Tuning a minibinder against a PadR family regulator

The target, a PadR family transcriptional regulator from Actinoplanes: MDTTQLLKGVLDLACLAALRDEDGYGYDILRRLRTAGLTEVGDASVYGTLRRLFNAGLLTTYVVPSDEGPHRKYYALNPAGRAELQRSGKVWHGFASTMDDLLRERETA

The starting minibinder, 91 residues long: MIKEELIELLKELLNSRSFYEEQLEKLKKFFKKYLKDDDDDNEKEEEFFKQLVKIKKEYRKYKNKSEEAKEYLYDYYKDFVADVLEYFENQ

Co-folded model of the target and the binder:
Amino acid sequence: MDTTQLLKGVLDLACLAALRDEDGYGYDILRRLRTAGLTEVGDASVYGTLRRLFNAGLLTTYVVPSDEGPHRKYYALNPAGRAELQRSGKVWHGFASTMDDLLRERETA
Amino acid sequence: MIKEELIELLKELLNSRSFYEEQLEKLKKFFKKYLKDDDDDNEKEEEFFKQLVKIKKEYRKYKNKSEEAKEYLYDYYKDFVADVLEYFENQ
């Protein structure tokens, strides 16, 4: 099992987490995930996940014009998205703690 | 059938980490062929075609301006491709 297979199970949570403190456009969110260490995440995965989360009612969008290029569509967590981030984060922490315990080598005397 | 070919092209374009003018031309040609062959004109497909024309104008305007402008173009293009793909997958 590699990082790509692990990511498939948590990509929704990762994208919600990337938006926790700051709104973002698609490429910026992709960059945030890669900078955090998820370097194998692909464009299709991020742009697709953002649409899935928006369609699920967890995100809002707005458009920002620019003098340096075409306008950008930003994504933001709405209250439902923040609640889902908290809920899914708790589920992840419990799962990760269980896996860490299972993988921990016992010290033998 | 032609819809399936369009969906596969959109997936290919979305998965690519590169953005080149030839990709825009390929999409435009395929999109015109799809609309023409299907005889199906609706409001949403007209919106996509108008957006594609706008993306091409923005690409010509900004392609050589700066690395920041290239990032804006990349994001703008990818966001559009993802929208079109979602629409046709849900038809």
């Amino acid at each position: 099992m590699d990082t790509t297979q692990l990511l498939k199970g948590v990509l929704d949570l990762a994208c919600l987490a990337a938006l926790r403190d700051e709104d973002g456009y698609g490429y910026d969110i992709l960059r945030r995930l890669r900078t955090a260490g998820l370097t194998e995440v692909g464009d299709a995965s991020v742009y697709g996940t953002l649409r899935r989360l928006f369609n699920a009612g967890l995100l809002t969008t707005y458009v920002v014009p620019s003098d340096e290029g075409p306008h950008r569509k930003y994504y933001a967590l709405n209250p439902a998205g923040r609640a889902e981030l908290q809920r899914s984060g708790k589920v992840w922490h419990g799962f990760a703690s269980t896996m860490d315990d299972l993988l921990r080598e016992r010290e033998t005397a | 059938m032609i819809k399936e070919e369009l969906i596969e092209l959109l997936k290919e374009l979305l998965n690519s980490r590169s953005f080149y003018e030839e990709q825009l031309e390929k999409l435009k040609k395929f999109f015109k062929k799809y609309l023409k062959d299907d005889d199906d004109d609706n409001e949403k497909e007209e919106e996509f075609f108008k957006q594609l024309v706008k993306i091409k104008k923005e690409y010509r305007k900004y392609k050589n301006k700066s690395e920041e402008a290239k990032e804006y173009l990349y994001d703008y293009y990818k966001d559009f491709v993802a929208d079109v793909l979602e629409y046709f997958e849900n038809q």

The site on the target has an aromatic middle (Y25, Y27, Y47) bordered by basic residues (R31, R51, R72, K73) and by two loops, T39 to S45 and S66 to H71. The binder lays helix 4 across it, while helix 1 reaches the first loop and helix 3 the second. All structures and binding effects here are computed predictions, not experimental findings. Each mutant is compared with the parent sequence, meaning the best design up to that point.

R17K/Y74R changes a binder loop arginine that hydrogen bonds to the backbone of target V41, and a helix 4 tyrosine that lies against target Y27 and bonds to D43. In summary, it is a predicted setback and is not kept. R74 forms a salt bridge with target D43 but leaves Y27, while K17 drops the backbone bond and stays near the like charge of target R34. Either loss could outweigh the new ion pair.

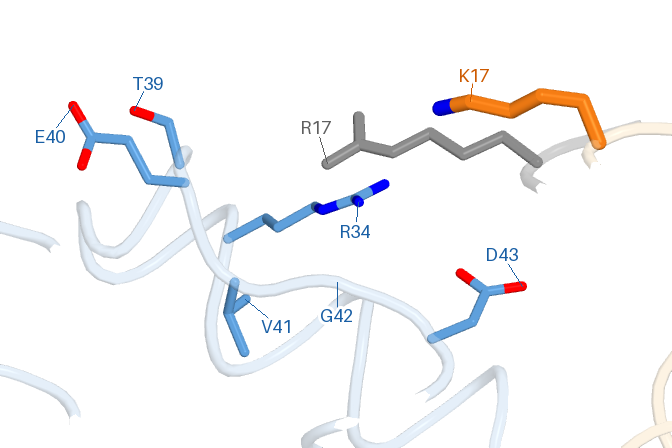
R17K near target R34 and T39 to D43, with the old side chain in gray, the new one in orange and target residues in blue. The close-ups each come from a single predicted structure, whose polar contacts are dashed; only those that persist from model to model count as bonds in the text.

D79N takes the charge off a helix 4 aspartate that pairs with target R51 and K73. The predicted outcome is a gain of affinity, and this becomes the parent sequence. N79 gives up both salt bridges and rests on target Y47, and binder Y72 picks up target Y25. Exposed salt bridges often contribute little, so the added packing may more than repay them.

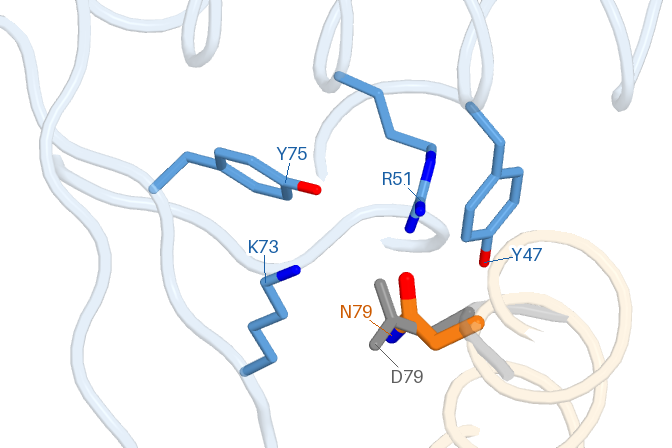
D79N with target Y47, R51, K73 and Y75.

E58A/D83A trims two binder acids, one on helix 3 that only grazes target E68 to P70 and one on helix 4 that pairs with target R51. With this pair, the binder is expected to bind much less avidly, so the parent sequence stands. A58 gains contact with target P70, but A83 hardly reaches R51. Letting go of that arginine is the likelier cause, though neither mutation is tested alone.

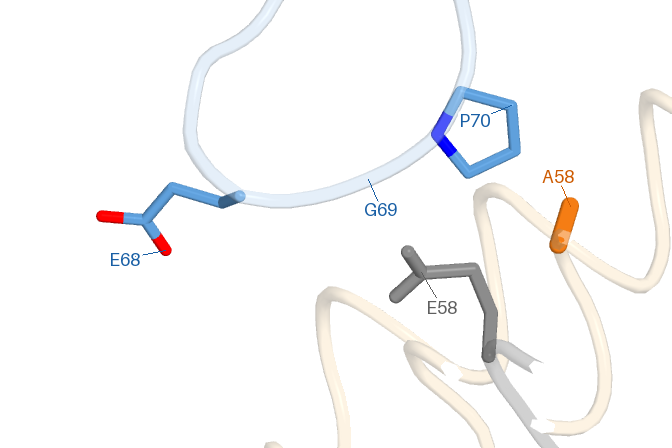
E58A with target E68, G69 and P70.

E58Y/E68K replaces the same helix 3 glutamate along with binder E68, which has no stable partner on the target. The prediction comes out as an improvement, and both mutations carry forward. Binder Y58 and Y62 now sit against target P70, and binder E86 bonds to target N55, while K68 finds no lasting contact. Aromatic rings stack well on proline, which may explain the gain, although the charge changes could also help.

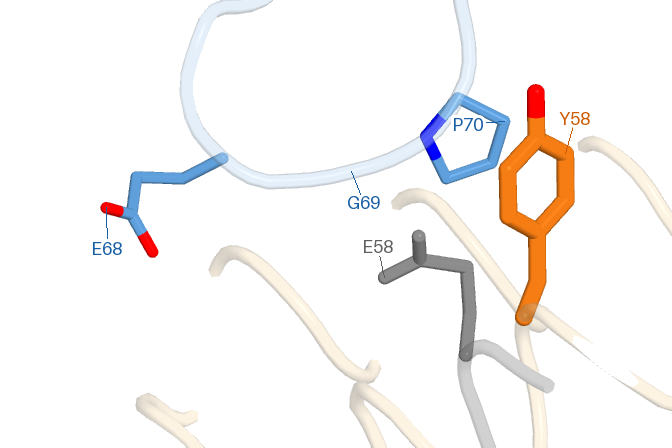
E58Y beside target E68, G69 and P70.

E71K reverses the charge of a helix 4 glutamate that bonds to target Y25, lies against Y25 and Y27, and pairs with R31. A loss of affinity is predicted, and the mutant is dropped. K71 retains only the contact with target Y27. A lysine can neither accept a hydrogen bond nor pair with arginine, which probably accounts for the result.

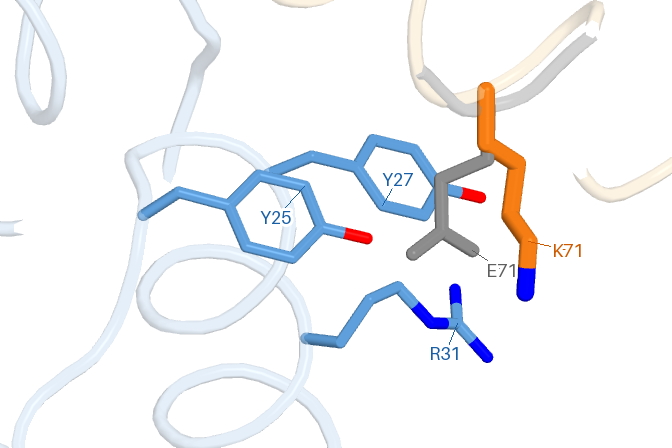
E71K with target Y25, Y27 and R31.

Y76W/E86N alters two helix 4 residues: Y76 leans on target P70 and H71, and E86 pairs with target R51 and bonds to N55. Going by the model, this binder may well bind far less avidly, and it is set aside. No reliable bound structure emerges, so there are no new contacts to read. Tryptophan might crowd the loop, or the shorter, neutral asparagine might fail to hold R51.

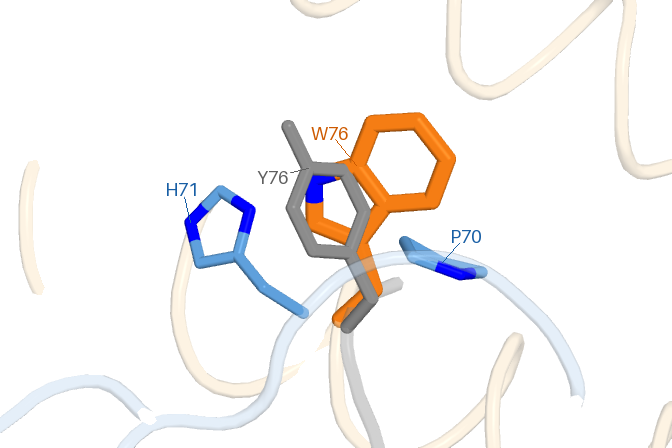
Y76W with target P70 and H71.

Q51E/A69S changes a helix 3 glutamine with no regular target contact and a helix 4 alanine that just brushes target E68. The computed verdict is an improvement, and both join the parent sequence. S69 bonds to the backbone of target E68, and binder K68 now forms a salt bridge with that same residue. Binder N15 and Y72 also gain contacts with target A44 and G69, respectively. The new hydroxyl plausibly steadies the target loop, though a longer-range effect of E51 cannot be excluded.

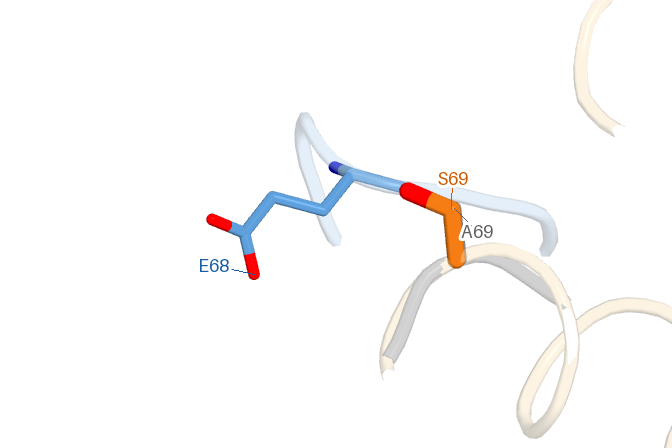
A69S next to target E68.

E71R/K78H swaps the binder glutamate that engages target Y25, Y27 and R31, plus a helix 4 lysine that pairs with target D43 and touches Y47. The predicted outcome is a large loss of affinity, so neither is kept. R71 holds only target Y27 and H78 only Y47, and binder D75 and A82 lose some packing too. Removing both salt bridges while putting a positive charge near target R31 probably explains the size of the drop.

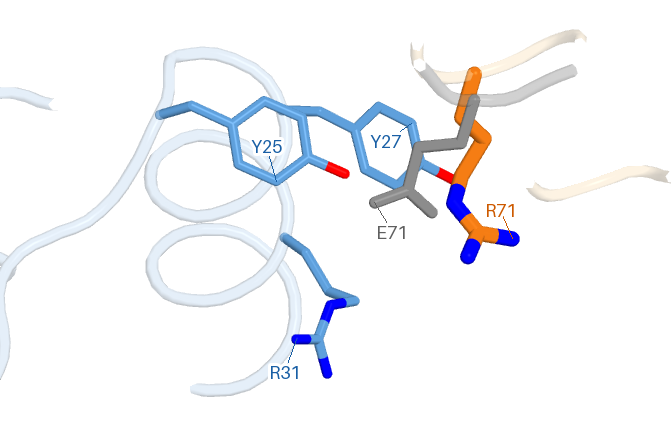
E71R with target Y25, Y27 and R31.

Y62D replaces a helix 3 tyrosine that covers target E68, G69 and P70. With Y62D, the binder is expected to bind less avidly, and the tyrosine stays. D62 makes no lasting contact, binder K68 loses its salt bridge, and binder Y72 comes away from target S66 and G69. A short acid is probably a poor substitute for a ring against this acidic loop.

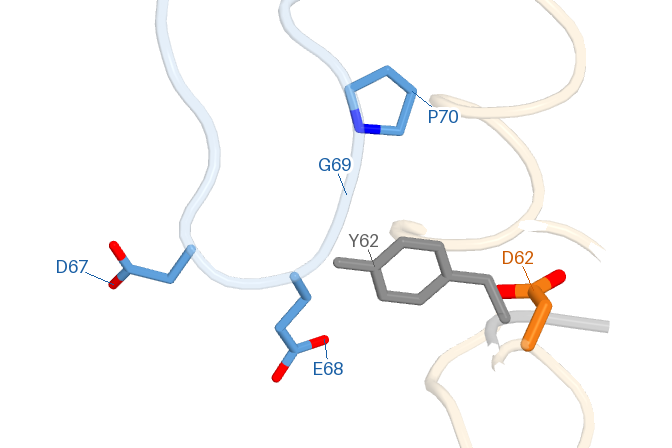
Y62D with target D67, E68, G69 and P70.

E71D/Y76A shortens both the binder acid facing target Y25, Y27 and R31 and the tyrosine on target P70 and H71. This amounts to a predicted setback, leaving the parent sequence unchanged. D71 keeps target Y27 and the R31 salt bridge but loses Y25, while A76 touches P70 but not H71. Reach seems to matter at one or both positions.

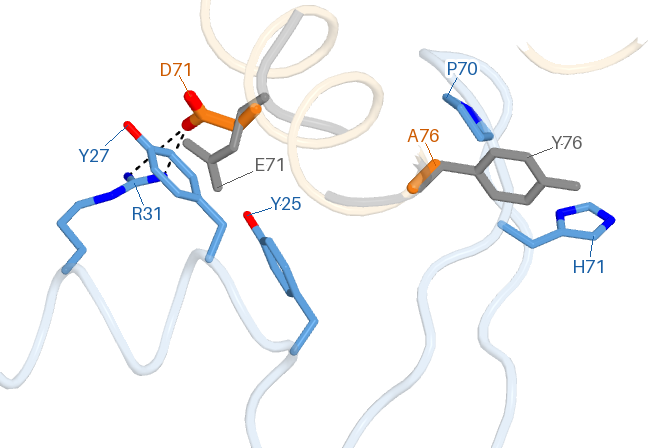
E71D/Y76A with target Y25, Y27, R31, P70 and H71.

N15D/N79D turns two binder asparagines into acids, one on helix 1 touching target A44 and the other resting on target Y47. Essentially no change in affinity is predicted, so the asparagines stay. D15 drifts almost clear of A44, and D79 trades Y47 for a salt bridge with target K73. The earlier advantage of N79 may therefore depend on its surroundings, or D15 may offset its removal.

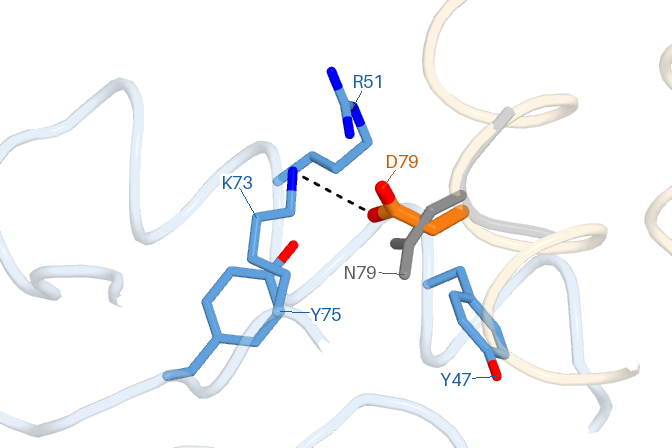
N79D with target Y47, R51, K73 and Y75.

S16A/Y72R changes a binder loop serine that skims target D43, and a helix 4 tyrosine that nestles among target Y25, S66, G69 and R72 and bonds to that arginine. The model suggests this mutant may well bind less avidly, and it is discarded. The new arginine bonds to the backbone of target P70, but it leaves Y25 and sits close to the target's own R72. A16 still only skims D43, so repulsion and lost aromatic packing are the likelier causes.

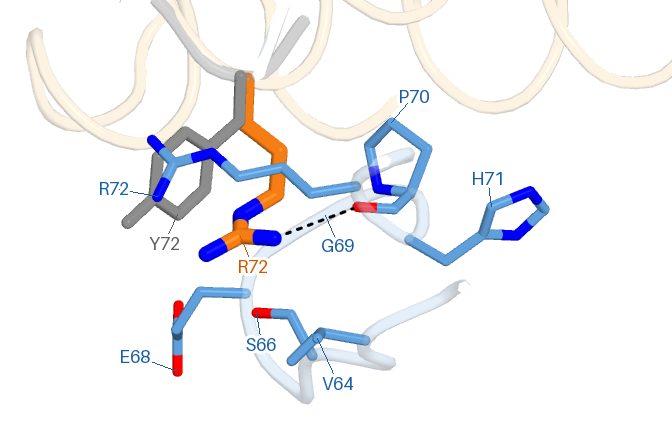
Y72R with target V64, S66 and E68 to R72.

D41N neutralizes a binder loop aspartate that has no consistent contact with the target. The prediction is a neutral change, and it is not carried forward. N41 finds no partner either, as one would expect for a position outside the interface.

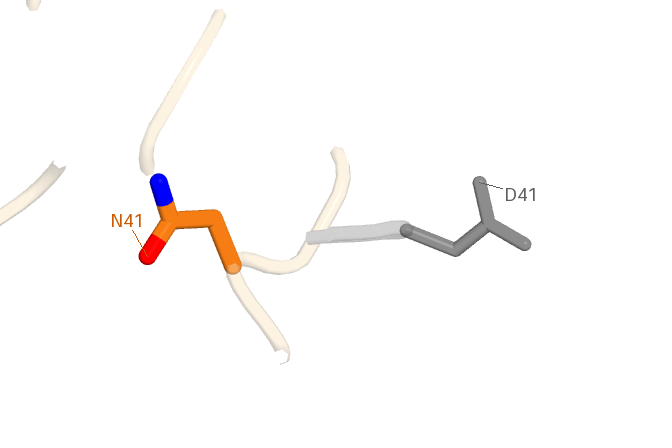
D41N, with the old binder laid onto the new pose and no target residue near enough to draw.

Y62E/Y72F changes the binder tyrosine covering target E68 to P70 and removes the hydroxyl from the one bonded to target R72. The predicted outcome is a loss of affinity, so both tyrosines remain. E62 fails to engage the target, as D62 does, and binder K68 again loses its salt bridge. F72 still touches target Y25 and R72, but without the hydrogen bond or the S66 and G69 contacts. Position 62 alone might explain this, so the hydroxyl's value is uncertain.

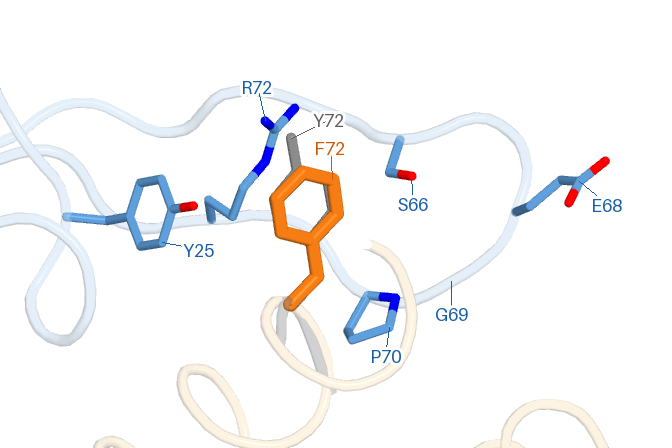
Y72F with target Y25, S66, E68 to P70, and R72.

D75L puts a hydrophobic side chain in place of a helix 4 aspartate that sits among target Y25, Y27 and Y47, bonding to Y47 and to the backbone of G26 and Y27. With D75L, the binder is predicted to bind far less avidly, and the mutant is rejected. The model cannot place it on the target with confidence. The carboxylate probably caps the exposed amides at the start of a target helix, which leucine cannot do.

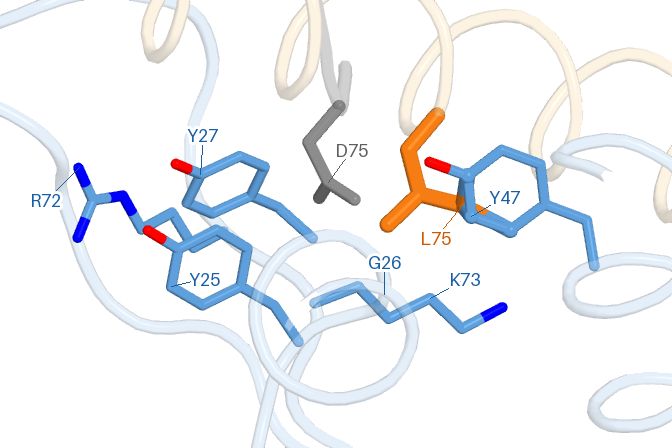
D75L with target Y25, G26, Y27, Y47, R72 and K73.

L14D/D83E changes a helix 1 leucine that touches target A44 and shares a backbone hydrogen bond with it, and lengthens the binder acid paired with target R51. In sum, it is a predicted improvement and becomes the parent sequence. D14 bonds to target S45 and the backbone of G48, while E83 lies against R51 without the salt bridge. Binder R17 shifts away from target R34 and V41 to make backbone bonds with G42 and D43. This polar network is a plausible source of the gain, though the two mutations are not separated.

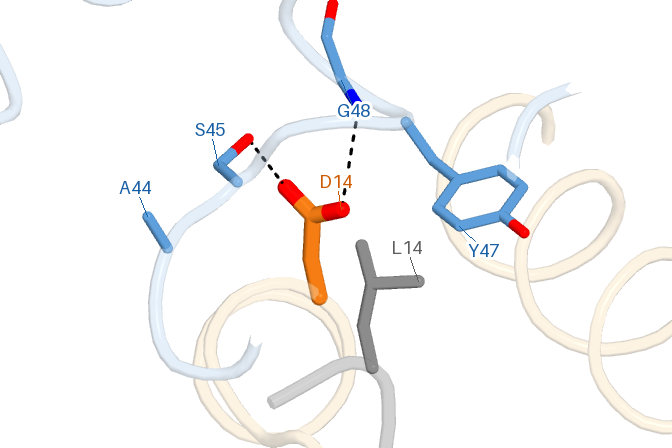
L14D with target A44, S45, Y47 and G48.

R17K/E86L replaces that binder arginine, which now lies on target G42 and pairs with D43, and the glutamate that holds target R51 and N55. The predicted outcome is a large loss of affinity, and neither mutation is kept. K17 disengages, binder D14 loses its bonds to target S45 and G48, and L86 merely touches R51. Binder Y74 gains a bond to target D43, but that apparently cannot make up for weakening both polar networks.

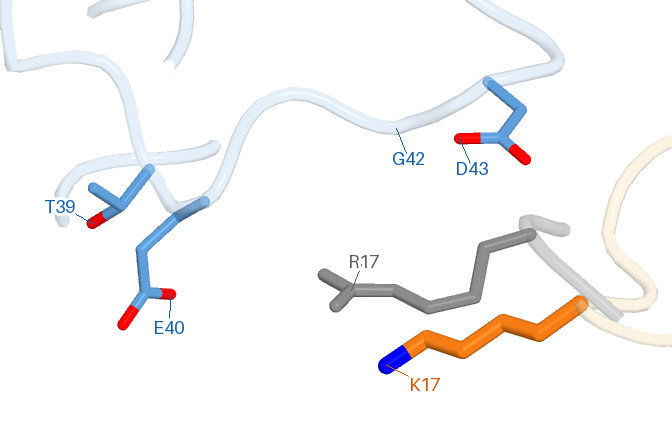
R17K with target T39, E40, G42 and D43.

The best design overall carries L14D/Q51E/E58Y/E68K/A69S/D79N/D83E. It is predicted to be far better than the starting binder, and its interface is modelled with confidence.

Its sequence: MIKEELIELLKELDNSRSFYEEQLEKLKKFFKKYLKDDDDDNEKEEEFFKELVKIKKYYRKYKNKSEKSKEYLYDYYKNFVAEVLEYFENQ

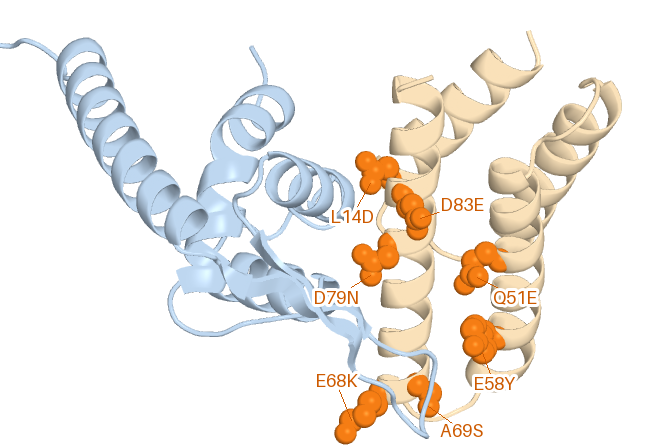
The whole final complex, with the target in pale blue, the binder in pale orange and side chains that differ from the start as orange spheres.

For this target, the predictions favor a binder helix with well-placed acids. The clearest cases are D75, bonded to target Y47 and the G26 and Y27 backbone, and E71, long enough to reach both target Y25 and R31. Further along, they favor N79 against target Y47, although aspartate is tolerated in one pairing. On the evidence of double mutants, they also favor K78, a side chain at 83 that reaches target R51, and E86 between R51 and N55.

Against the target loop around P70, the predictions favor tyrosines at binder positions 58, 62, 72 and 76, with K68 and S69 holding target E68. Around target G42 to G48, they favor the polar pair of binder D14 and R17. They argue against a positive charge at binder position 71, an acid at 62 and leucine at 75. Less certainly, because these changes only appear in pairs, they also argue against arginine at 72 or 74, lysine at 17, a larger or much smaller residue at 76, and losing the acid at 83 or 86.